# Nanobody substitutions against small nuclear ribonucleoprotein E

Target, small nuclear ribonucleoprotein E from Opisthokonta: MSGRKQQVMVQPINVIFKYLQQRTKIQIWLYDNVDCRLEGRIIGFDEYMNVILDDVEEVFYGKKQSQPRNSLGRILLKGDNITLIQPVV

Starting nanobody, numbered sequentially along the chain: QVQLVESGGGLVQAGGSLRLSCAASGSISNILQMGWYRQAPGKQRELVAAIASSGVTYYADSVKGRFTISRDNAKNTVYLQMNSLKPGDTAVYYCNLLDDSFGRVTEYWGQGTQVTVSS

Backbone model:
Amino acid sequence: MSGRKQQVMVQPINVIFKYLQQRTKIQIWLYDNVDCRLEGRIIGFDEYMNVILDDVEEVFYGKKQSQPRNSLGRILLKGDNITLIQPVV
Amino acid sequence: QVQLVESGGGLVQAGGSLRLSCAASGSISNILQMGWYRQAPGKQRELVAAIASSGVTYYADSVKGRFTISRDNAKNTVYLQMNSLKPGDTAVYYCNLLDDSFGRVTEYWGQGTQVTVSS
């Protein structure tokens, strides 16, 4: 799809806790869906990188980028679906 | 519906200790996390400590080494042992619970308990 390499990257647990602690708005890249990312705030997590997210929106990229953001509210996201977590600036 | 009842707040001198308790009751499905937040006047509510269903604990940097979170699973109760209290710990402390029912996560809050640390 893009020239960017898609690779599973495991974030250290202490970085995930920092996002929770600072109420950082973050973006999550999904393992099997490169055209959609989630944005939201982490309000909980465990040692397996399962995260509880609040104020979640689906944000669409690539071929789907014309689609409006879709609000999902509060969800549990299993860690094995997460490729990357990074702050939104 | 879940109710959270906090207790143990009060006035204490700097260097002192307090123990907060939060008992959860009602229609609990699957507790993912319990924890404590605090809010000082003019500031945003901030996480103090959390304990995941697995037993893993997390602490804000400002309280690490001084506060200990623990849980009694038989009573659905979480505790916050606060030692070496400082005036900067003065806040309303809120119990928080995240419950999972078939992928729907519900967040519950207590009414809060005041902690005041005098110098």
């Amino acid at each position: 799809m893009s020239g960017r390499k898609q690779q599973v990257m495991v974030q250290p647990i202490n970085v995930i806790f920092k996002y929770l602690q600072q109420r950082t708005k973050i973006q999550i890249w999904l393992y099997d869906n490169v055209d959609c990312r989630l944005e939201g705030r982490i309000i909980g997590f465990d040692e397996y990188m399962n995260v509880i997210l609040d104020d979640v929106e689906e944000v669409f990229y690539g071929k789907k980028q014309s689609q409006p953001r879709n609000s999902l509210g509060r969800i549990l996201l299993k860690g094995d679906n997460i490729t990357l977590i990074q702050p939104v600036v | 519906q879940v109710q959270l009842v906090e207790s143990g707040g009060g006035l204490v001198q700097a260097g002192g200790s307090l123990r907060l308790s939060c008992a959860a009751s009602g229609s609990i499905s699957n507790i993912l996390q319990m924890g404590w937040y605090r809010q000082a006047p003019g500031k945003q509510r901030e996480l103090v400590a959390a304990i995941a269903s697995s037993g893993v604990t997390y602490y804000a940097d400002s309280v690490k080494g001084r506060f200990t979170i623990s849980r009694d699973n038989a009573k659905n109760t979480v505790y916050l042992q606060m030692n070496s209290l400082k005036p900067g710990d003065t806040a309303v402390y809120y119990c928080n619970l995240l419950d999972d029912s078939f992928g729907r996560v519900t967040e519950y809050w207590g009414q809060g308990t005041q902690v005041t640390v005098s110098s």

All structures and changes in binding described here were computed, not measured.

Round 1. Y58G/D100E was made on the starting design, the first reference. In CDR2, Y58 had rested against the target's F17 and F45, while D100 in CDR3 only grazed its L76. The change seemed to do nothing to predicted binding. G58 hardly reached the target's F17 and E100 made no lasting contact. The binder's Q33 gained a hydrogen bond to the target's F45 backbone and its L47 met the target's Q21, possibly offsetting the lost ring.

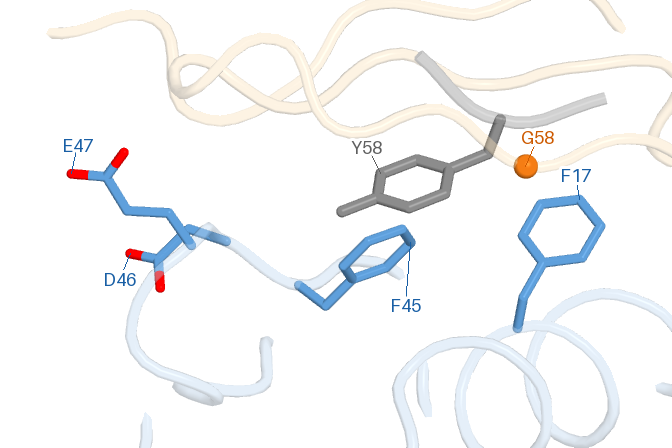
Y58G by the target's F17, F45, D46 and E47, with the old side chain gray, the new orange and target residues blue. Only one of the repeated predictions is pictured each time, with dashes for its possible hydrogen bonds; the discussion ignores those that don't recur across predictions.

Round 2. L32E/L98H replaced two leucines: L32 in CDR1 had touched the target's I52, and L98 in CDR3 its I43 and I52. With both substitutions in place, the binder was predicted to fall far short of the reference. No reliable pose emerged. Polar groups probably suited this hydrophobic patch poorly, though the two effects could not be separated.

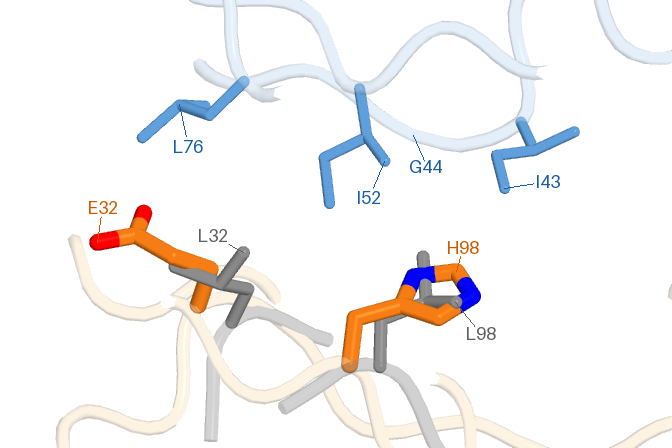
L32E and L98H with the target's I43, G44, I52 and L76.

Round 3. L98S changed only the leucine lying against the target's I43 and I52. Swapping in serine left a much weaker predicted binder, which could not be placed with confidence. A small hydroxyl side chain presumably could not cover the two isoleucines as leucine had.

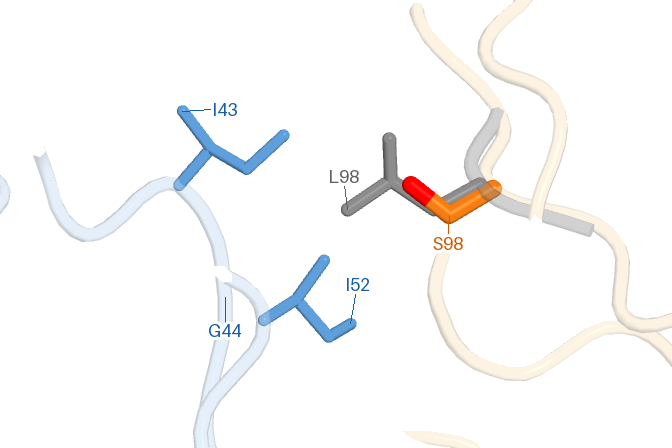
L98S laid onto the earlier design's pose, with the target's I43, G44 and I52.

Round 4. Q33M replaced a CDR1 glutamine that had hydrogen-bonded to the backbone of the target's I43. The change appeared neutral for predicted binding. M33 lay along the target's G44 and F45, and the binder's Y58 reached the target's I13, but L98 and V105 lost touch with the target's I52 and L76, respectively. Nonpolar contact apparently made up for the hydrogen bond, without a net gain.

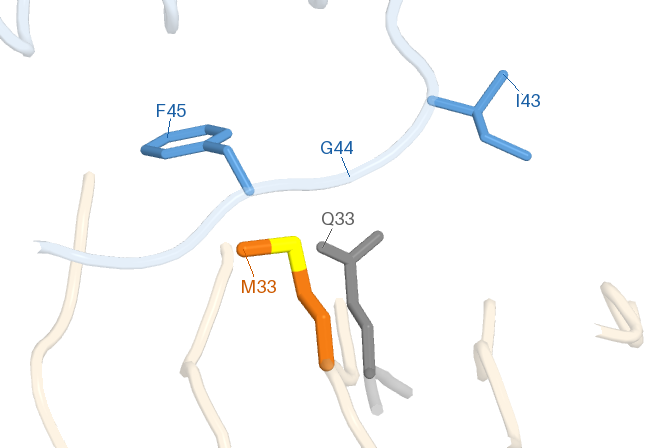
Q33M with the target's I43, G44 and F45.

Round 5. G55Y put a large ring on a CDR2 glycine that had no stable contact with the target. With it in place, the binder underperformed the reference in the prediction, and its pose was uncertain. Contacts did not explain this. Glycine may have allowed a loop conformation that tyrosine disfavored.

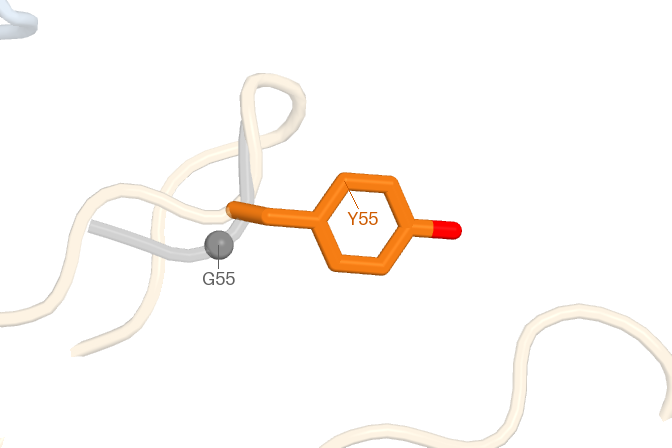
G55Y, with no target residue close enough to be drawn.

Round 6. S54F/Y58D altered two CDR2 residues: S54 had hydrogen-bonded to the target's E47, and Y58 had leaned on its F17 and F45. Swapping in the pair greatly weakened predicted binding and left no dependable pose. Since glycine had been tolerated at 58, losing the ring was an unlikely sole cause. A negative charge near the target's D46 and E47, or crowding at binder position 54, could have been responsible.

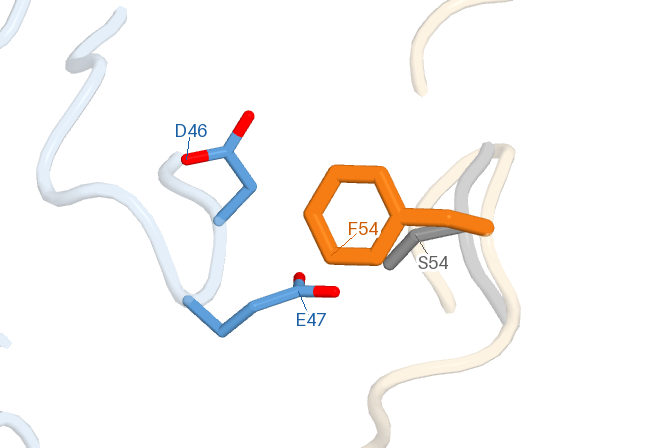
S54F laid onto the earlier design's pose, with the target's D46 and E47.

Round 7. Y58F/L98W removed the hydroxyl from the ring contacting the target's F17 and F45, and enlarged the residue contacting its I43 and I52. The change seemed to hurt predicted binding badly, and the complex could not be modelled with confidence. Tryptophan was the likelier culprit, as the more drastic substitution at an already sensitive position, but it was not tested alone.

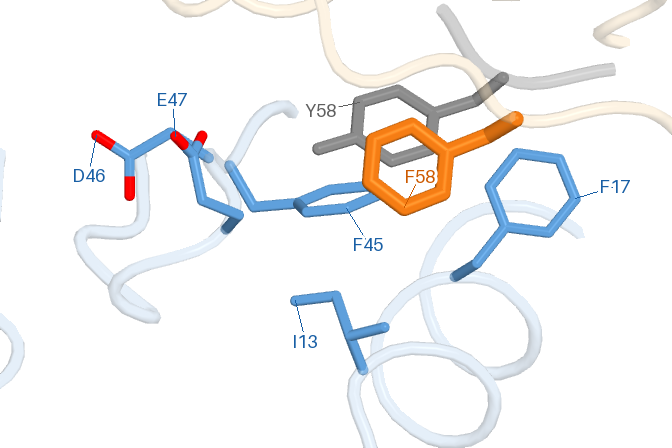
Y58F with the target's I13, F17, F45, D46 and E47.

Round 8. G103I/E107Q changed two CDR3 residues. G103 had brushed the target's L76, while E107 had formed a salt bridge with its R74, close to the like charge of its D54. With both in place, the binder was predicted to perform far below the reference and had no trustworthy pose. Either losing the salt bridge or constraining the loop with a branched residue might have accounted for this.

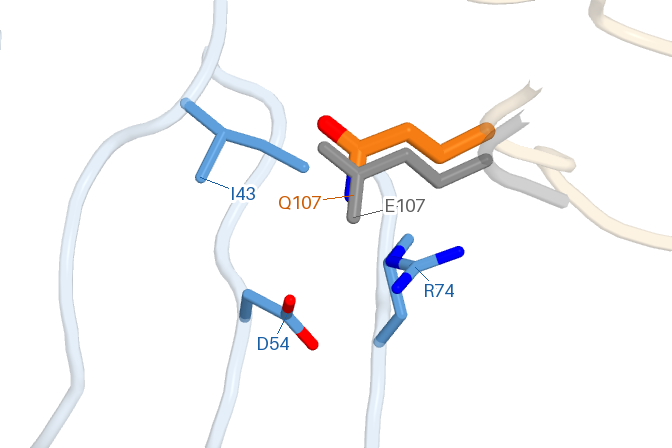
E107Q with the target's I43, D54 and R74.

Round 9. S54G removed the CDR2 side chain that hydrogen-bonded to the target's E47. Swapping in glycine gave a stronger predicted binder, which became the reference. G54 scarcely touched the target's E47, but the binder's A52 now sat against the target's D46. The serine's hydrogen bond was evidently dispensable, and a smaller, more flexible residue may have let the loop settle closer.

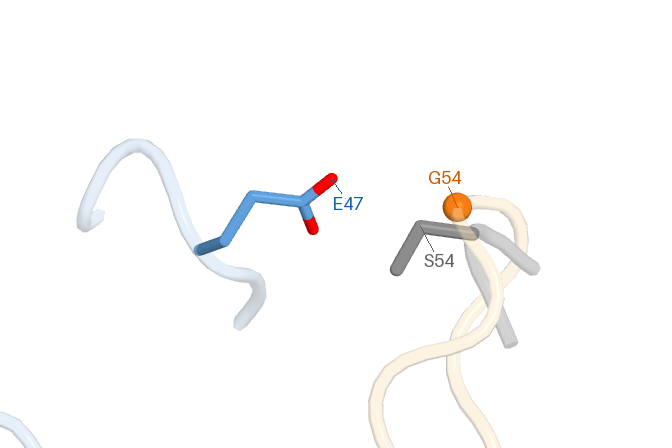
S54G with the target's E47.

Round 10. V56G/Y58F was made on the S54G design, in which V56 had rested on the target's E47 and Y58 on its F17 and F45. The change seemed to help predicted binding, and both substitutions were carried forward. The G56 backbone hydrogen-bonded to the target's E47, while F58 contacted its I13, F17, F45, D46 and E47. In the framework, L47 gained a backbone hydrogen bond to the target's Q21 and A60 met its F17. Meanwhile, Q33 lost its bond to the target's I43, and V105 drew away from the target's I75 and L76. Trimming the valine and the hydroxyl plausibly seated CDR2 more snugly, though neither substitution could be credited alone.

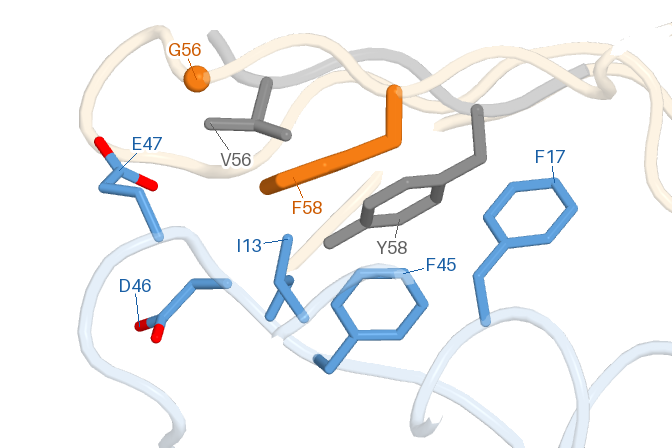
V56G and Y58F with the target's I13, F17, F45, D46 and E47.

Round 11. V105I lengthened a CDR3 residue that had touched the target's I52 and R74 and formed a backbone hydrogen bond to that arginine. With isoleucine in place, the binder outperformed the reference in the prediction and replaced it. I105 kept those interactions and recovered contact with the target's I75 and L76. The extra carbon probably bridged a small hydrophobic gap while preserving the β-branched shape that suits an extended backbone.

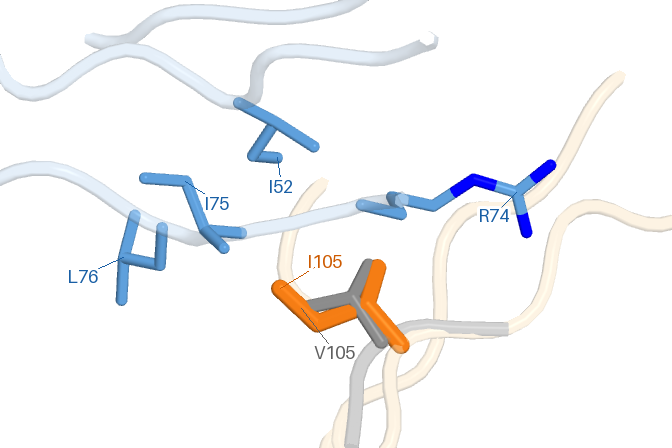
V105I with the target's I52, R74, I75 and L76.

Round 12. Q33M was tried on this reference, where the glutamine hydrogen-bonded to the backbone of the target's F45. Swapping in methionine left an about equally good predicted binder, and glutamine stayed. As in round 4, M33 lay against the target's G44 and F45 while the binder's L98 lost contact with the target's I52. A long, unbranched side chain seemed to serve here with or without a hydrogen bond.

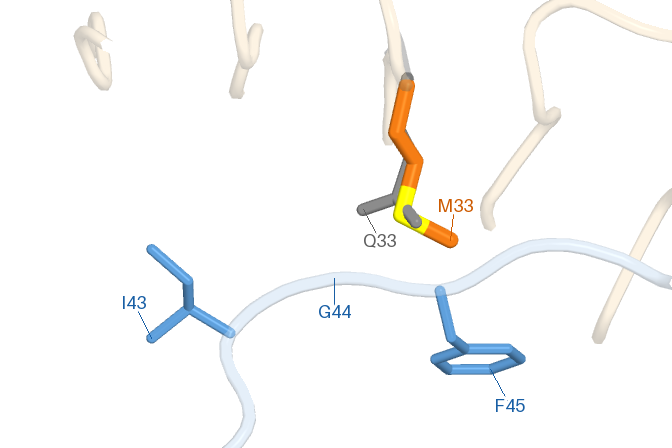
Q33M with the target's I43, G44 and F45.

Round 13. A52S/F102Y added a hydroxyl to each of two residues. A52 in CDR2 had touched the target's D46, and F102 in CDR3 had made no persistent contact. The change seemed to make little difference to predicted binding and was not kept. S52 stayed against the target's D46 and added a hydrogen bond to its E47, while Y102 remained unengaged.

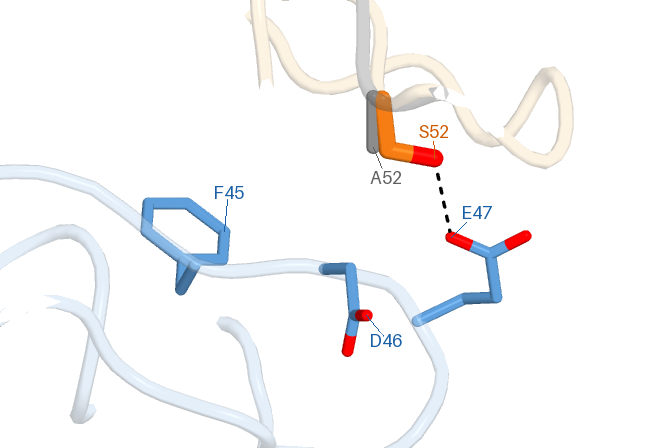
A52S with the target's F45, D46 and E47.

Round 14. A52S was then made alone, at the alanine beside the target's D46. With it in place, the binder roughly matched the reference in predicted binding. The hydrogen bond to the target's E47 formed again, so F102Y had apparently not been masking a benefit. The new bond may only have repaid the cost of stripping water from the hydroxyl and carboxylate.

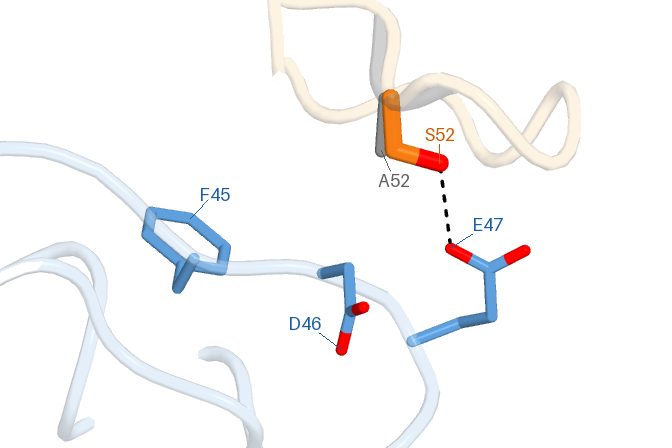
A52S with the target's F45, D46 and E47.

Round 15. T106Y enlarged a CDR3 residue that had only skimmed the target's R74. Swapping in tyrosine left predicted binding about the same, and threonine was retained. The ring engaged that arginine no better, and the neighboring I105 lost contact with the target's I52 and L76. Position 106 probably pointed mostly away from the interface, so added bulk bought little.

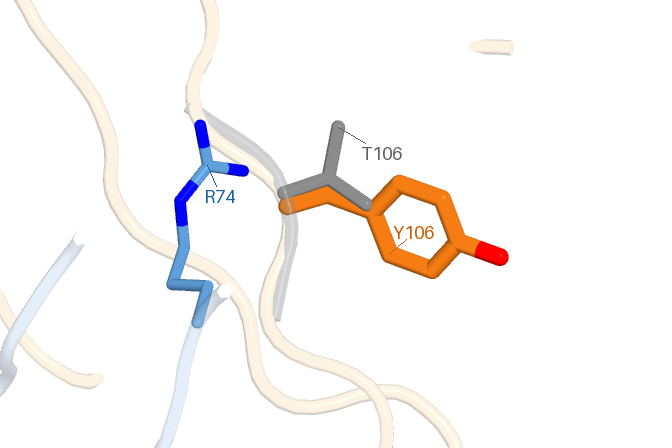
T106Y with the target's R74.

Round 16. L98S was repeated on the current reference, where the leucine still covered the target's I43 and I52. The change again seemed to hurt predicted binding severely, leaving no credible pose. The gains in CDR2 and at I105 did not compensate, which suggested that this leucine remained an anchor of the interface.

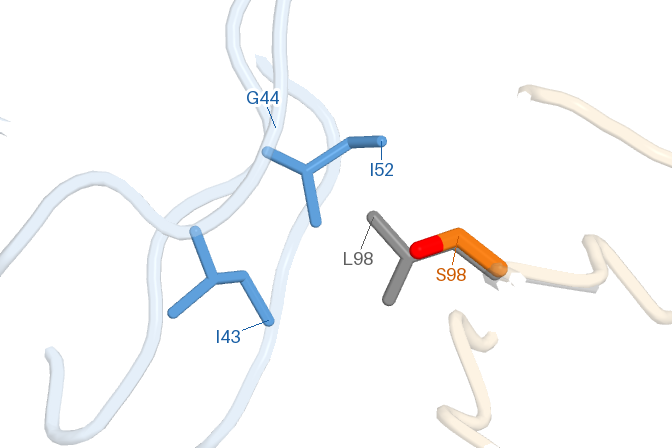
L98S laid onto the earlier design's pose, with the target's I43, G44 and I52.

Round 17. Q33L replaced the glutamine bonded to the backbone of the target's F45. With leucine in place, the binder was predicted to trail the reference by a wide margin. L33 touched only the target's G44, and the binder's E107 no longer sat near the target's D54. Methionine had also given up the hydrogen bond without penalty, so the likelier problem was shape: the shorter, branched leucine did not reach the target's F45.

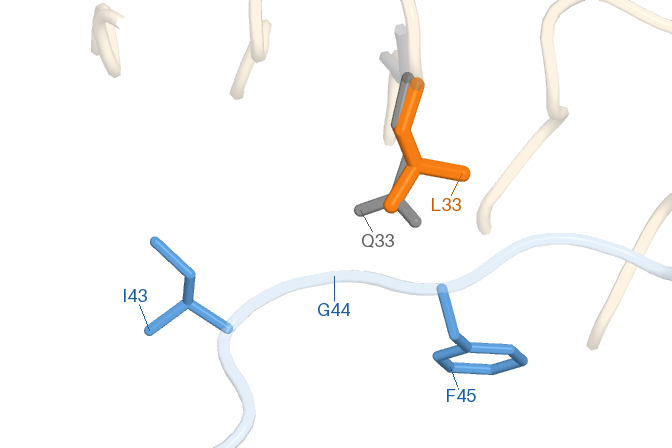
Q33L with the target's I43, G44 and F45.

Round 18. Y59V shrank a CDR2 residue that had made only glancing contact with the target's F17. Swapping in valine produced a far weaker predicted binder. V59 had no consistent target contact, the binder's Y37 parted from the target's L20, and F58 no longer touched the target's E47. The tyrosine's own contact seemed too slight to explain the loss, so it may have supported the nanobody's binding surface from within.

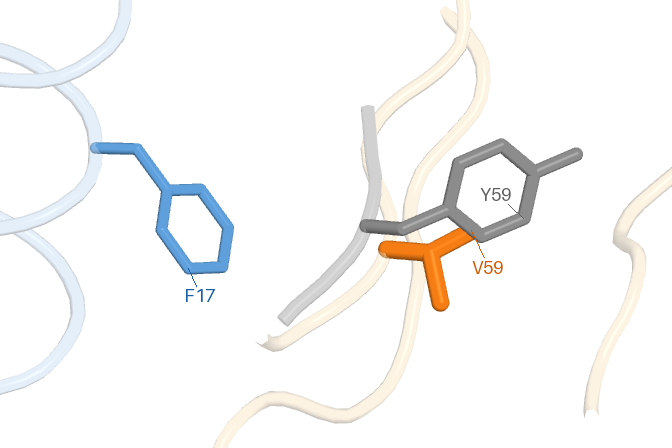
Y59V with the target's F17.

The best design was the reference set in round 11, carrying S54G/V56G/Y58F/V105I. It was predicted to bind far better than the starting nanobody, with a confidently modelled interface.

Final sequence: QVQLVESGGGLVQAGGSLRLSCAASGSISNILQMGWYRQAPGKQRELVAAIASGGGTFYADSVKGRFTISRDNAKNTVYLQMNSLKPGDTAVYYCNLLDDSFGRITEYWGQGTQVTVSS

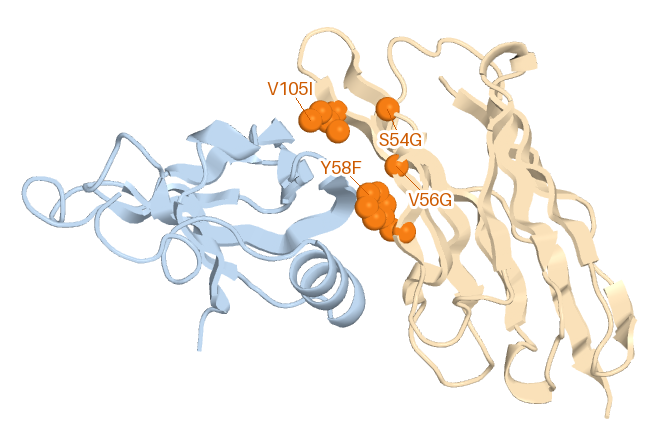
The whole final complex, with the target pale blue, the binder pale orange and the side chains that differ from the start as orange spheres.

Taken together, the predictions favored covering two hydrophobic areas of the target. The strand surface of I43, I52, I75 and L76 took medium-sized aliphatic side chains from the binder's L32, L98 and I105. Serine at 98 was heavily penalized, as were the pairs containing histidine or tryptophan there. The second area, the target's helix residues I13, F17 and L20 together with F45, was met by the binder's F58 and framework residues Y37, L47 and A60. At its edge, the target's Q21 and R23 took hydrogen bonds from the binder's L47 backbone and its Q44 and R45, respectively.

Near the target's D46 and E47, the predictions favored a compact CDR2 with glycines at 54, 55 and 56, and an extra hydrogen bond from position 52 earned nothing. Binder position 33 called for a long, unbranched side chain able to reach the target's F45, either glutamine or methionine. The predictions argued against leucine at 33, tyrosine at 55 and valine at 59, and less certainly against the substitutions tested only in pairs: L32E, S54F, Y58D, G103I and E107Q.